# Mutating a minibinder against a UPF0033 domain-containing protein

The target was a UPF0033 domain-containing protein from Gammaproteobacteria.

Target sequence: MEPIILDLREQRCPMALLLAKRATASLSPGESLTILIADPASQRDIEKYMALQLLDCQRTQKHDHCSLMVSKETSSNV

Starting binder sequence: SPEEMVEGQVERALEQARNGEVSVRQAAQMVELLVEDIAQTFGVSEREARRRAERAYREARRRRNAMRALAEAFRFLLRLVRRLMRLQ

In silico complex, binder last:
Amino acid sequence: MEPIILDLREQRCPMALLLAKRATASLSPGESLTILIADPASQRDIEKYMALQLLDCQRTQKHDHCSLMVSKETSSNV
Amino acid sequence: SPEEMVEGQVERALEQARNGEVSVRQAAQMVELLVEDIAQTFGVSEREARRRAERAYREARRRRNAMRALAEAFRFLLRLVRRLMRLQ
């Protein structure tokens, strides 16, 4: 499956957070999402939200934005 | 509480519109995104989520209009005081 990229570099809070929430909610188990964030306030809000959702997040800092990779755990129940 | 979080997000969006940082149209778009968030968070229908989002939006908009009205009333009072002081 192709990786999902959500570009929020031109967005500010709270729009950036709301779009990140929508994209995260649409993730299927085992999928990952890459979010591009330029606004530091938006980065803090999105990272806080992801931590509250217990989602695995890996941050890579670029020179003009942050790349945040969010992964949804695969369900272990059948 | 999730309800307080939703109300806070709407209020923040309208505050940005008041400050000229986003349009009122953009704030309405944010409320629509909140409808989806409410439906997921509370496990309610889209119809029920929309009702809750619309209420939060109207409350936040009413607060913004009240603040504008207070600013206009203050400006009017200052002009009145200036006229009365000029009579002396």

All structures and effects on binding described here were predicted by computation, and none was measured.

## Candidate 1: E21Q

E21Q left predicted binding about the same as in the starting design. E21, in a binder loop, had formed a salt bridge with the target's R12, whereas the neutral glutamine only grazed that arginine. Elsewhere, the binder's D37 gained packing against target K21. The loop's salt bridge may have been worth little, or the new contact may have offset its loss. The mutation was not kept.

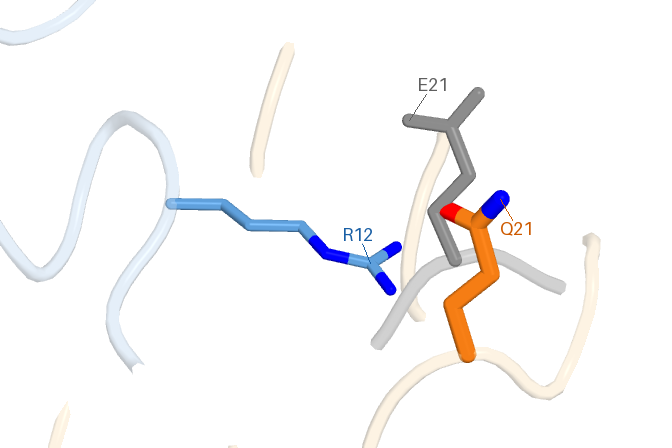
E21Q beside target R12, with the old side chain in gray, the new one in orange and the target residue in blue. These views use one predicted model apiece and draw its polar contacts as dashes; the description keeps to bonds found in a majority of the models.

## Candidate 2: E36D

With E36D, in the binder's second helix, the candidate performed about as well in silico as the starting design. The glutamate had made only glancing contact with target R22. Aspartate kept the charge on a shorter arm, but its placement could not be modelled reliably. Reach at this position apparently mattered little in this design, and E36 stayed.

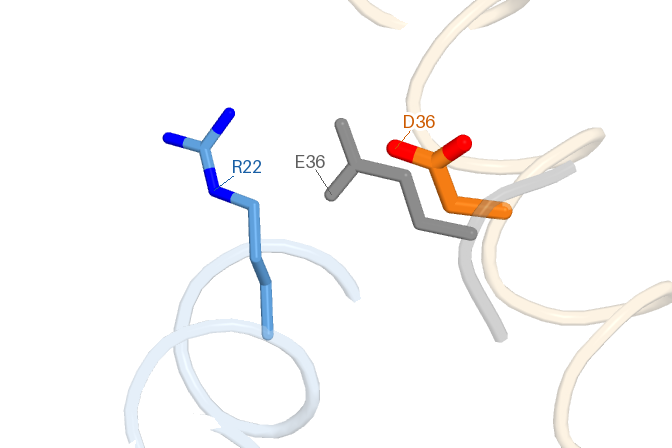
E36D, shown with target R22.

## Candidate 3: Q40F

Q40F, a turn further along the second helix, made no appreciable difference to predicted binding. The glutamine had just brushed target A25. An aromatic ring could in principle cover an alanine's methyl group, but the model was too uncertain to show whether this one did. The starting design remained the best so far.

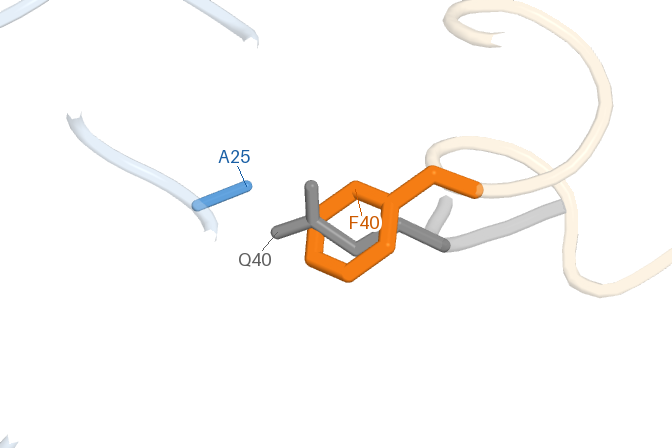
Q40F, shown with target A25.

## Candidate 4: L33Q

The L33Q candidate was predicted to bind more weakly than the starting design. From the middle of the binder's second helix, L33 had nestled against M15, L18, L19 and R22 on a target helix. The glutamine could not be placed with confidence. A polar amide is probably a poor partner for this largely hydrophobic patch, where it would shed water with few hydrogen bonds in return. Leucine was retained.

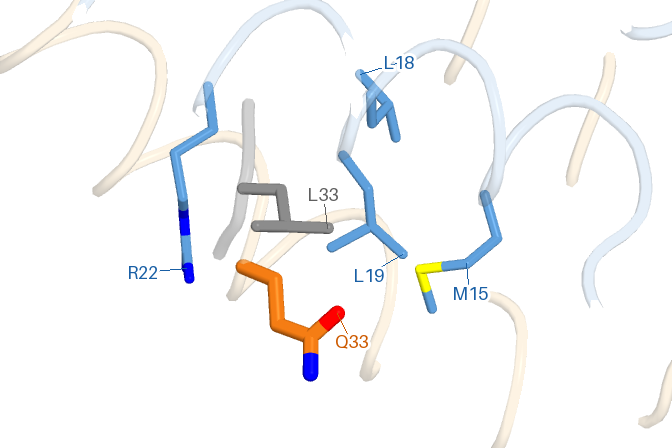
L33Q laid onto the earlier design's pose, with target M15, L18, L19 and R22.

## Candidate 5: Q40R

Q40R outperformed the starting design in silico. Where glutamine had scarcely reached target A25, arginine lay against it. Its long, flexible stem can offer a nonpolar surface to the alanine while the charged tip stays in water, which may explain why it gave a gain that the rigid phenylalanine had not. This candidate became the best design so far, and R40 was carried forward.

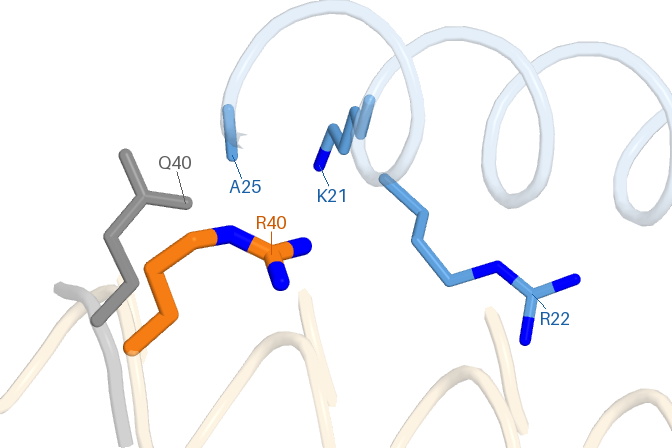
Q40R, shown with target K21, R22 and A25.

## Candidate 6: L78R

Adding L78R left predicted binding essentially level with the Q40R design. The position lay in the binder's fourth helix, and neither leucine nor arginine made a persistent contact with the target. That probably explains why so sharp a change in chemistry had so little effect. It was not adopted.

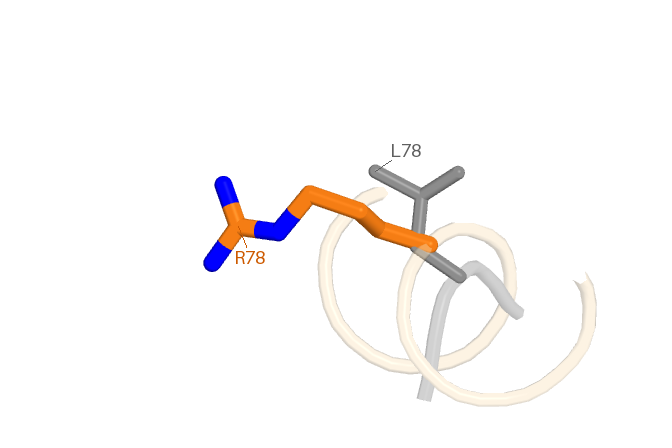
L78R, with the old binder laid onto the new pose and no target residue close enough to draw.

## Candidate 7: L33R

Predicted binding was far weaker with L33R. In the best design so far, L33 rested on target L18, L19 and R22, and no dependable arrangement emerged for its replacement. Arginine would bring a charge onto the target's leucines and close to the like charge of R22. As with glutamine, the likely problem was the loss of a well-fitted hydrophobic side chain, and the mutation was dropped.

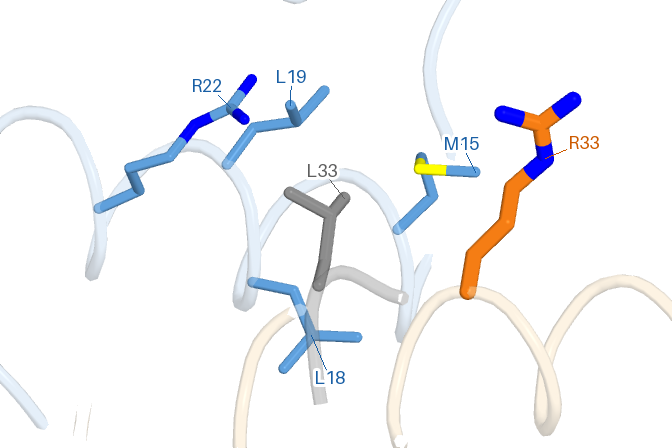
L33R laid onto the earlier design's pose, with target M15, L18, L19 and R22.

## Candidate 8: R40W

R40W underperformed the best design so far in silico. It removed the arginine that had leaned on target A25, and the tryptophan's position was uncertain. Taken with Q40F, this suggested that aromatic bulk was no substitute for a slender, flexible side chain at this edge of the site. R40 stayed.

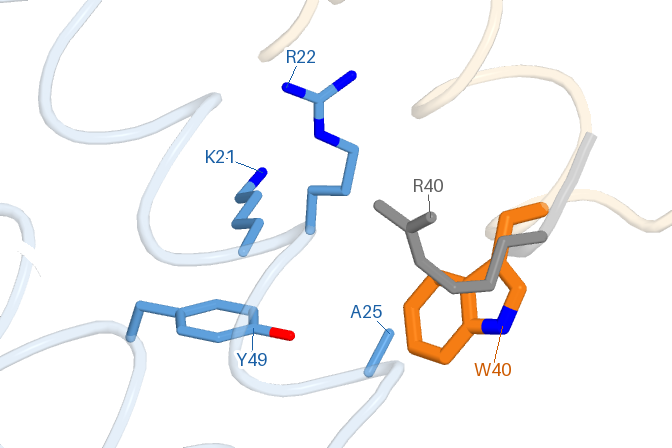
R40W, shown with target K21, R22, A25 and Y49.

## Candidate 9: L33W

With L33W, the binder was predicted to bind much more weakly. Leucine's fit against target L18, L19 and R22 gave way to a model too uncertain to interpret. Tryptophan is hydrophobic too, but its broad, rigid ring probably did not fit the space. The replacements at position 33 together pointed to a need for both nonpolar character and the size of leucine, which was kept.

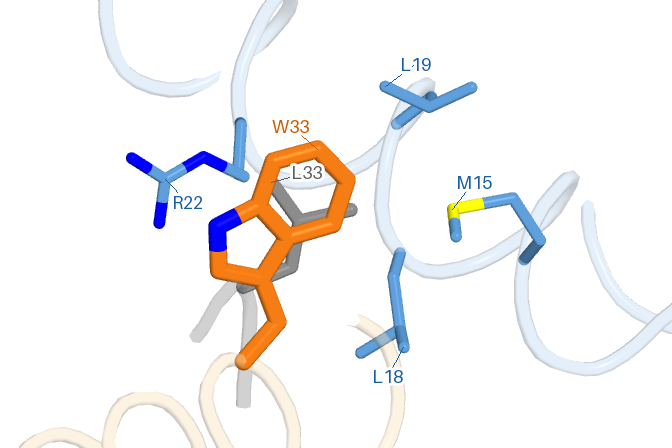
L33W, shown with target M15, L18, L19 and R22.

## Candidate 10: Q9A

The Q9A candidate was predicted to bind far more tightly than the Q40R design. Q9, in the binder's first helix, had skimmed target P14, L17, L18 and K21 without settling against any of them. Alanine kept only light contact with P14 and L18, while near the start of the same helix the binder's P2 came to rest on target L52.

The alanine itself thus added little contact. More plausibly, removing a longer polar side chain from a mostly nonpolar surface let the first helix sit better on the target, and alanine's preference for helices may have helped. This became the best design so far, carrying both Q9A and Q40R forward.

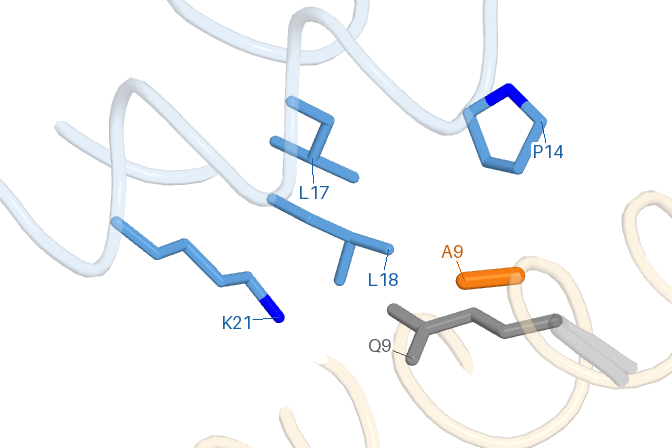
Q9A, shown with target P14, L17, L18 and K21.

## Candidate 11: L34F

L34F made predicted binding much weaker than in the design with Q9A and Q40R. The leucine, in the second helix, had contacted target L18. Phenylalanine reached both L18 and P14, but the binder's P2 lost its hold on target L52. The larger ring may have shifted the first helix, gaining local contact at the expense of the overall fit. It was not kept.

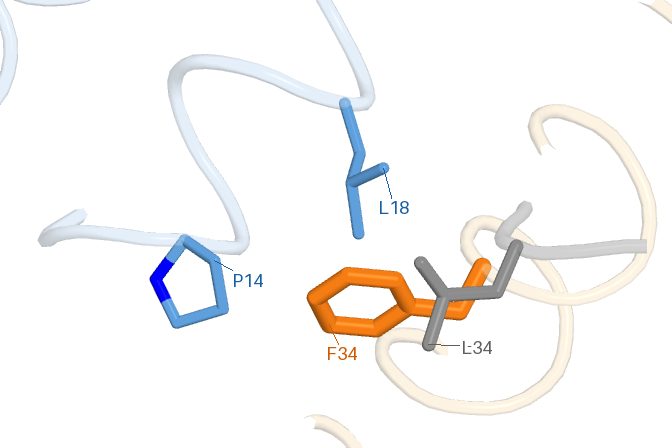
L34F, shown with target P14 and L18.

## Candidate 12: A60G

In silico, A60G underperformed the best design so far by a wide margin. A60 sat in the third helix with no lasting target contact, and the glycine variant yielded no trustworthy bound structure. Direct contacts did not explain the loss. Glycine tends to destabilize helices, so it may have loosened the fold behind the binding face. Alanine stayed.

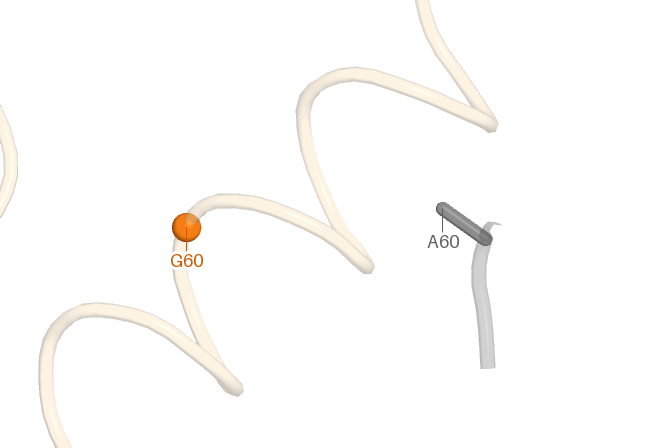
A60G laid onto the earlier design's pose, with no target residue close enough to draw.

## Candidate 13: V6T

Much weaker binding was predicted for V6T, in the first helix. Valine had lightly touched target K21, whereas threonine made no consistent target contact, and binder P2 no longer met target L52. The two side chains have nearly the same shape, so trading a methyl for a hydroxyl may have been enough to disturb the seating of this helix. The mutation was discarded.

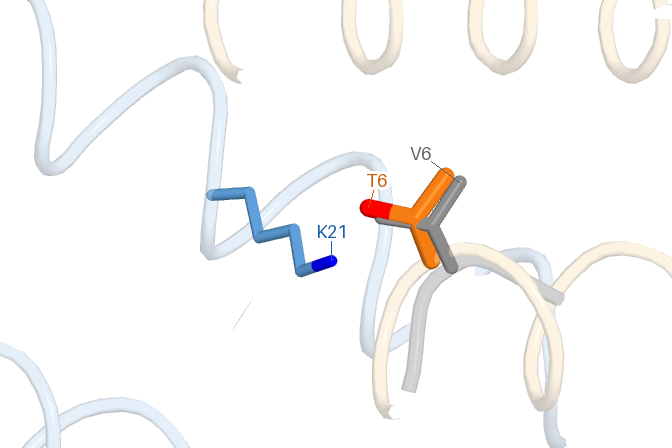
V6T, shown with target K21.

## Candidate 14: E54R

The charge reversal E54R, in the third helix, was predicted to weaken binding greatly. Neither residue engaged the target steadily, yet the contact between binder P2 and target L52 disappeared. Nothing local at the interface accounted for this. One possibility is that another positive charge in an arginine-rich stretch unsettled the binder's own structure. E54 was retained.

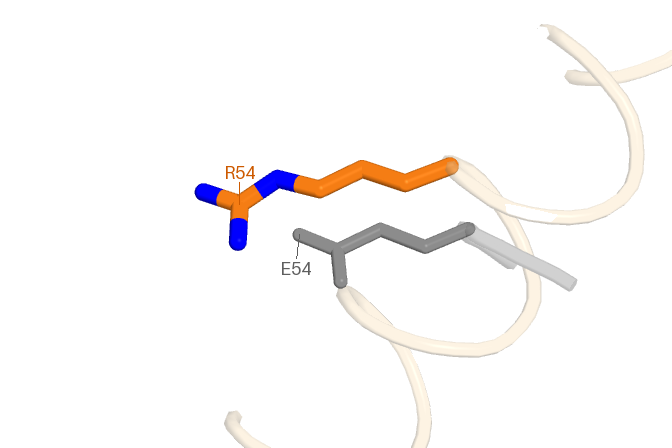
E54R, with no target residue close enough to draw.

## Candidate 15: P2M

The P2M candidate was predicted to bind far more weakly than the best design so far. Proline, at the start of the first helix, had set its ring against target L52, while the methionine could not be located with any certainty. Being nonpolar was apparently not enough, and proline's compact, rigid shape may have mattered. P2 stayed.

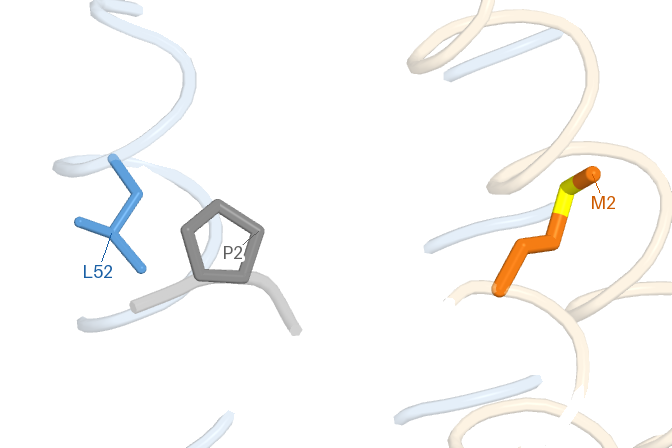
P2M laid onto the earlier design's pose, with target L52.

## Candidate 16: D37W

D37W heavily underperformed the best design so far in silico. From the second helix, D37 had fitted against target L18 and K21 and formed a salt bridge with the lysine. The tryptophan variant had no reliable binding geometry. Its side chain could not supply the negative charge and probably crowded the site as well, so the aspartate was kept.

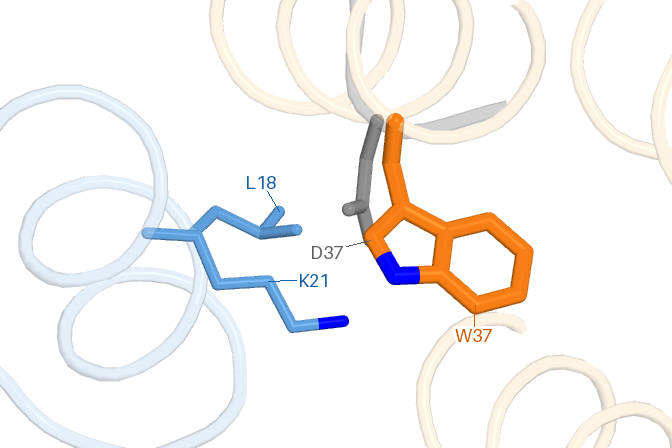
D37W laid onto the earlier design's pose, with target L18 and K21.

## Candidate 17: P2E

With P2E, predicted binding was far weaker. Glutamate found no stable partner on the target to replace proline's contact with L52, and the binder's M5 also came away from target L17, K48 and Y49. Methionine and glutamate differ in polarity but are both long and flexible, which supported the idea that proline helped hold this end of the helix in place. The mutation was not adopted.

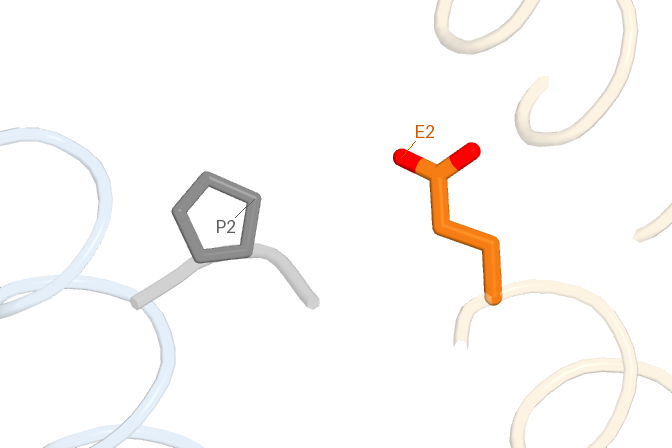
P2E, with the old binder laid onto the new pose and no target residue close enough to draw.

## Candidate 18: D37V

The binder carrying D37V was predicted to bind much more weakly than the best design so far. Valine might have suited target L18, but it could not reproduce aspartate's salt bridge to target K21, and its placement remained unresolved. Since small and large uncharged replacements both fared badly, the lost charge was the simplest shared explanation. D37 remained.

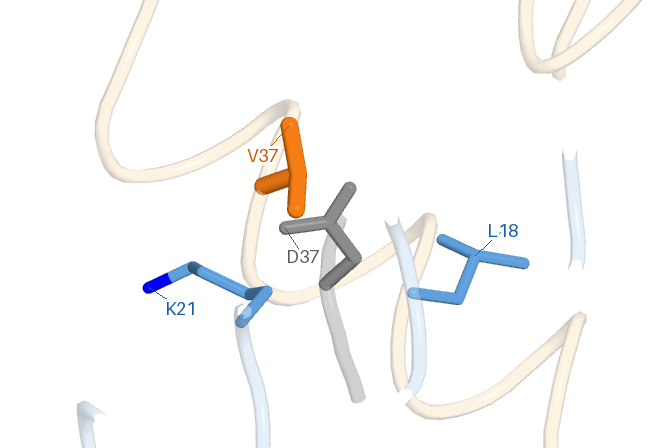
D37V, shown with target L18 and K21.

## Candidate 19: M5W

M5W, in the first helix, gave far weaker predicted binding. Methionine had tucked in among target L17, K48, Y49 and L52. Tryptophan kept L17 and picked up L18 but gave up the rest, and binder P2 also parted from L52. The rigid ring probably could not follow methionine's flexible chain into the space between the target's helices. It was not carried forward.

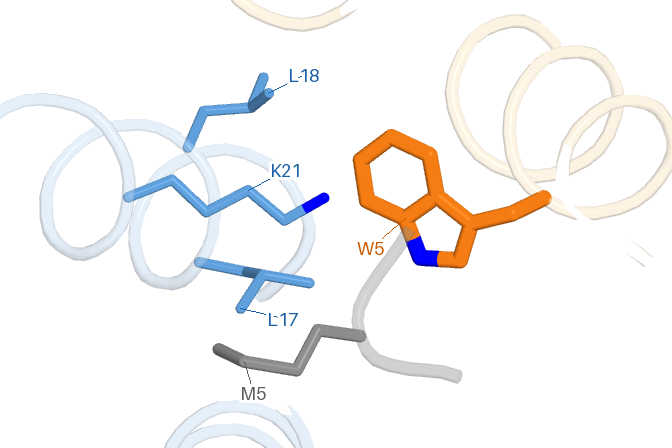
M5W, with the old binder laid onto the new pose and target L17, L18 and K21 drawn.

## The final design

The best design overall combined Q9A and Q40R. It was predicted to bind far more tightly than the starting design, and its interface was modelled with confidence.

Final binder sequence: SPEEMVEGAVERALEQARNGEVSVRQAAQMVELLVEDIARTFGVSEREARRRAERAYREARRRRNAMRALAEAFRFLLRLVRRLMRLQ

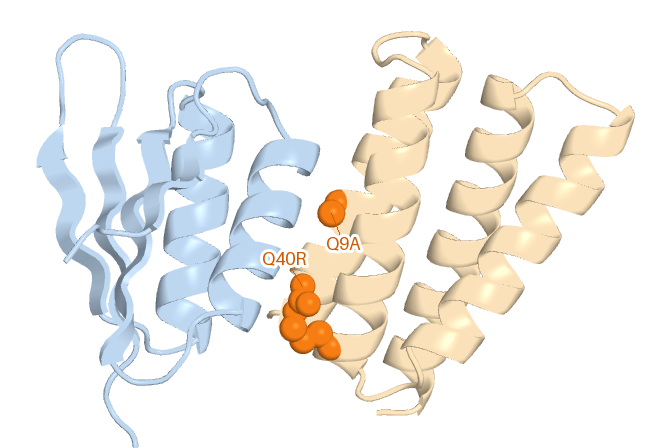
The whole final complex, with the target in pale blue, the binder in pale orange and the side chains changed by Q9A and Q40R as orange spheres.

## What this target wants from a binder

The predictions favored closely fitted nonpolar side chains over the target's P14, M15, L18 and L19. The binder's second helix supplied L33 and L34 there, supported by Q29 and M30, which were not varied. Leucine was preferred to polar, charged or bulky aromatic replacements at position 33, and to phenylalanine at position 34.

Around that patch, the models favored complementary charges, with the best evidence for binder D37 opposite target K21. In the final model, binder E36 also paired with target R22, binder R12 paired with target D45 while lying against P14, and binder Q16 hydrogen-bonded to the backbone of target C13, although the worth of these contacts was not isolated. Beside target A25, arginine at binder position 40 was preferred to glutamine or an aromatic ring.

Along the first helix, the predictions favored a small alanine at position 9, valine over threonine at 6, a flexible methionine at 5 reaching target L17, K48, Y49 and L52, and proline at 2 against L52. They argued against adding bulk where the fit was already close and against removing the charge at position 37. They also favored leaving A60 and E54 in the third helix, where glycine and a charge reversal, respectively, greatly weakened predicted binding even though neither original residue was in steady contact with the target.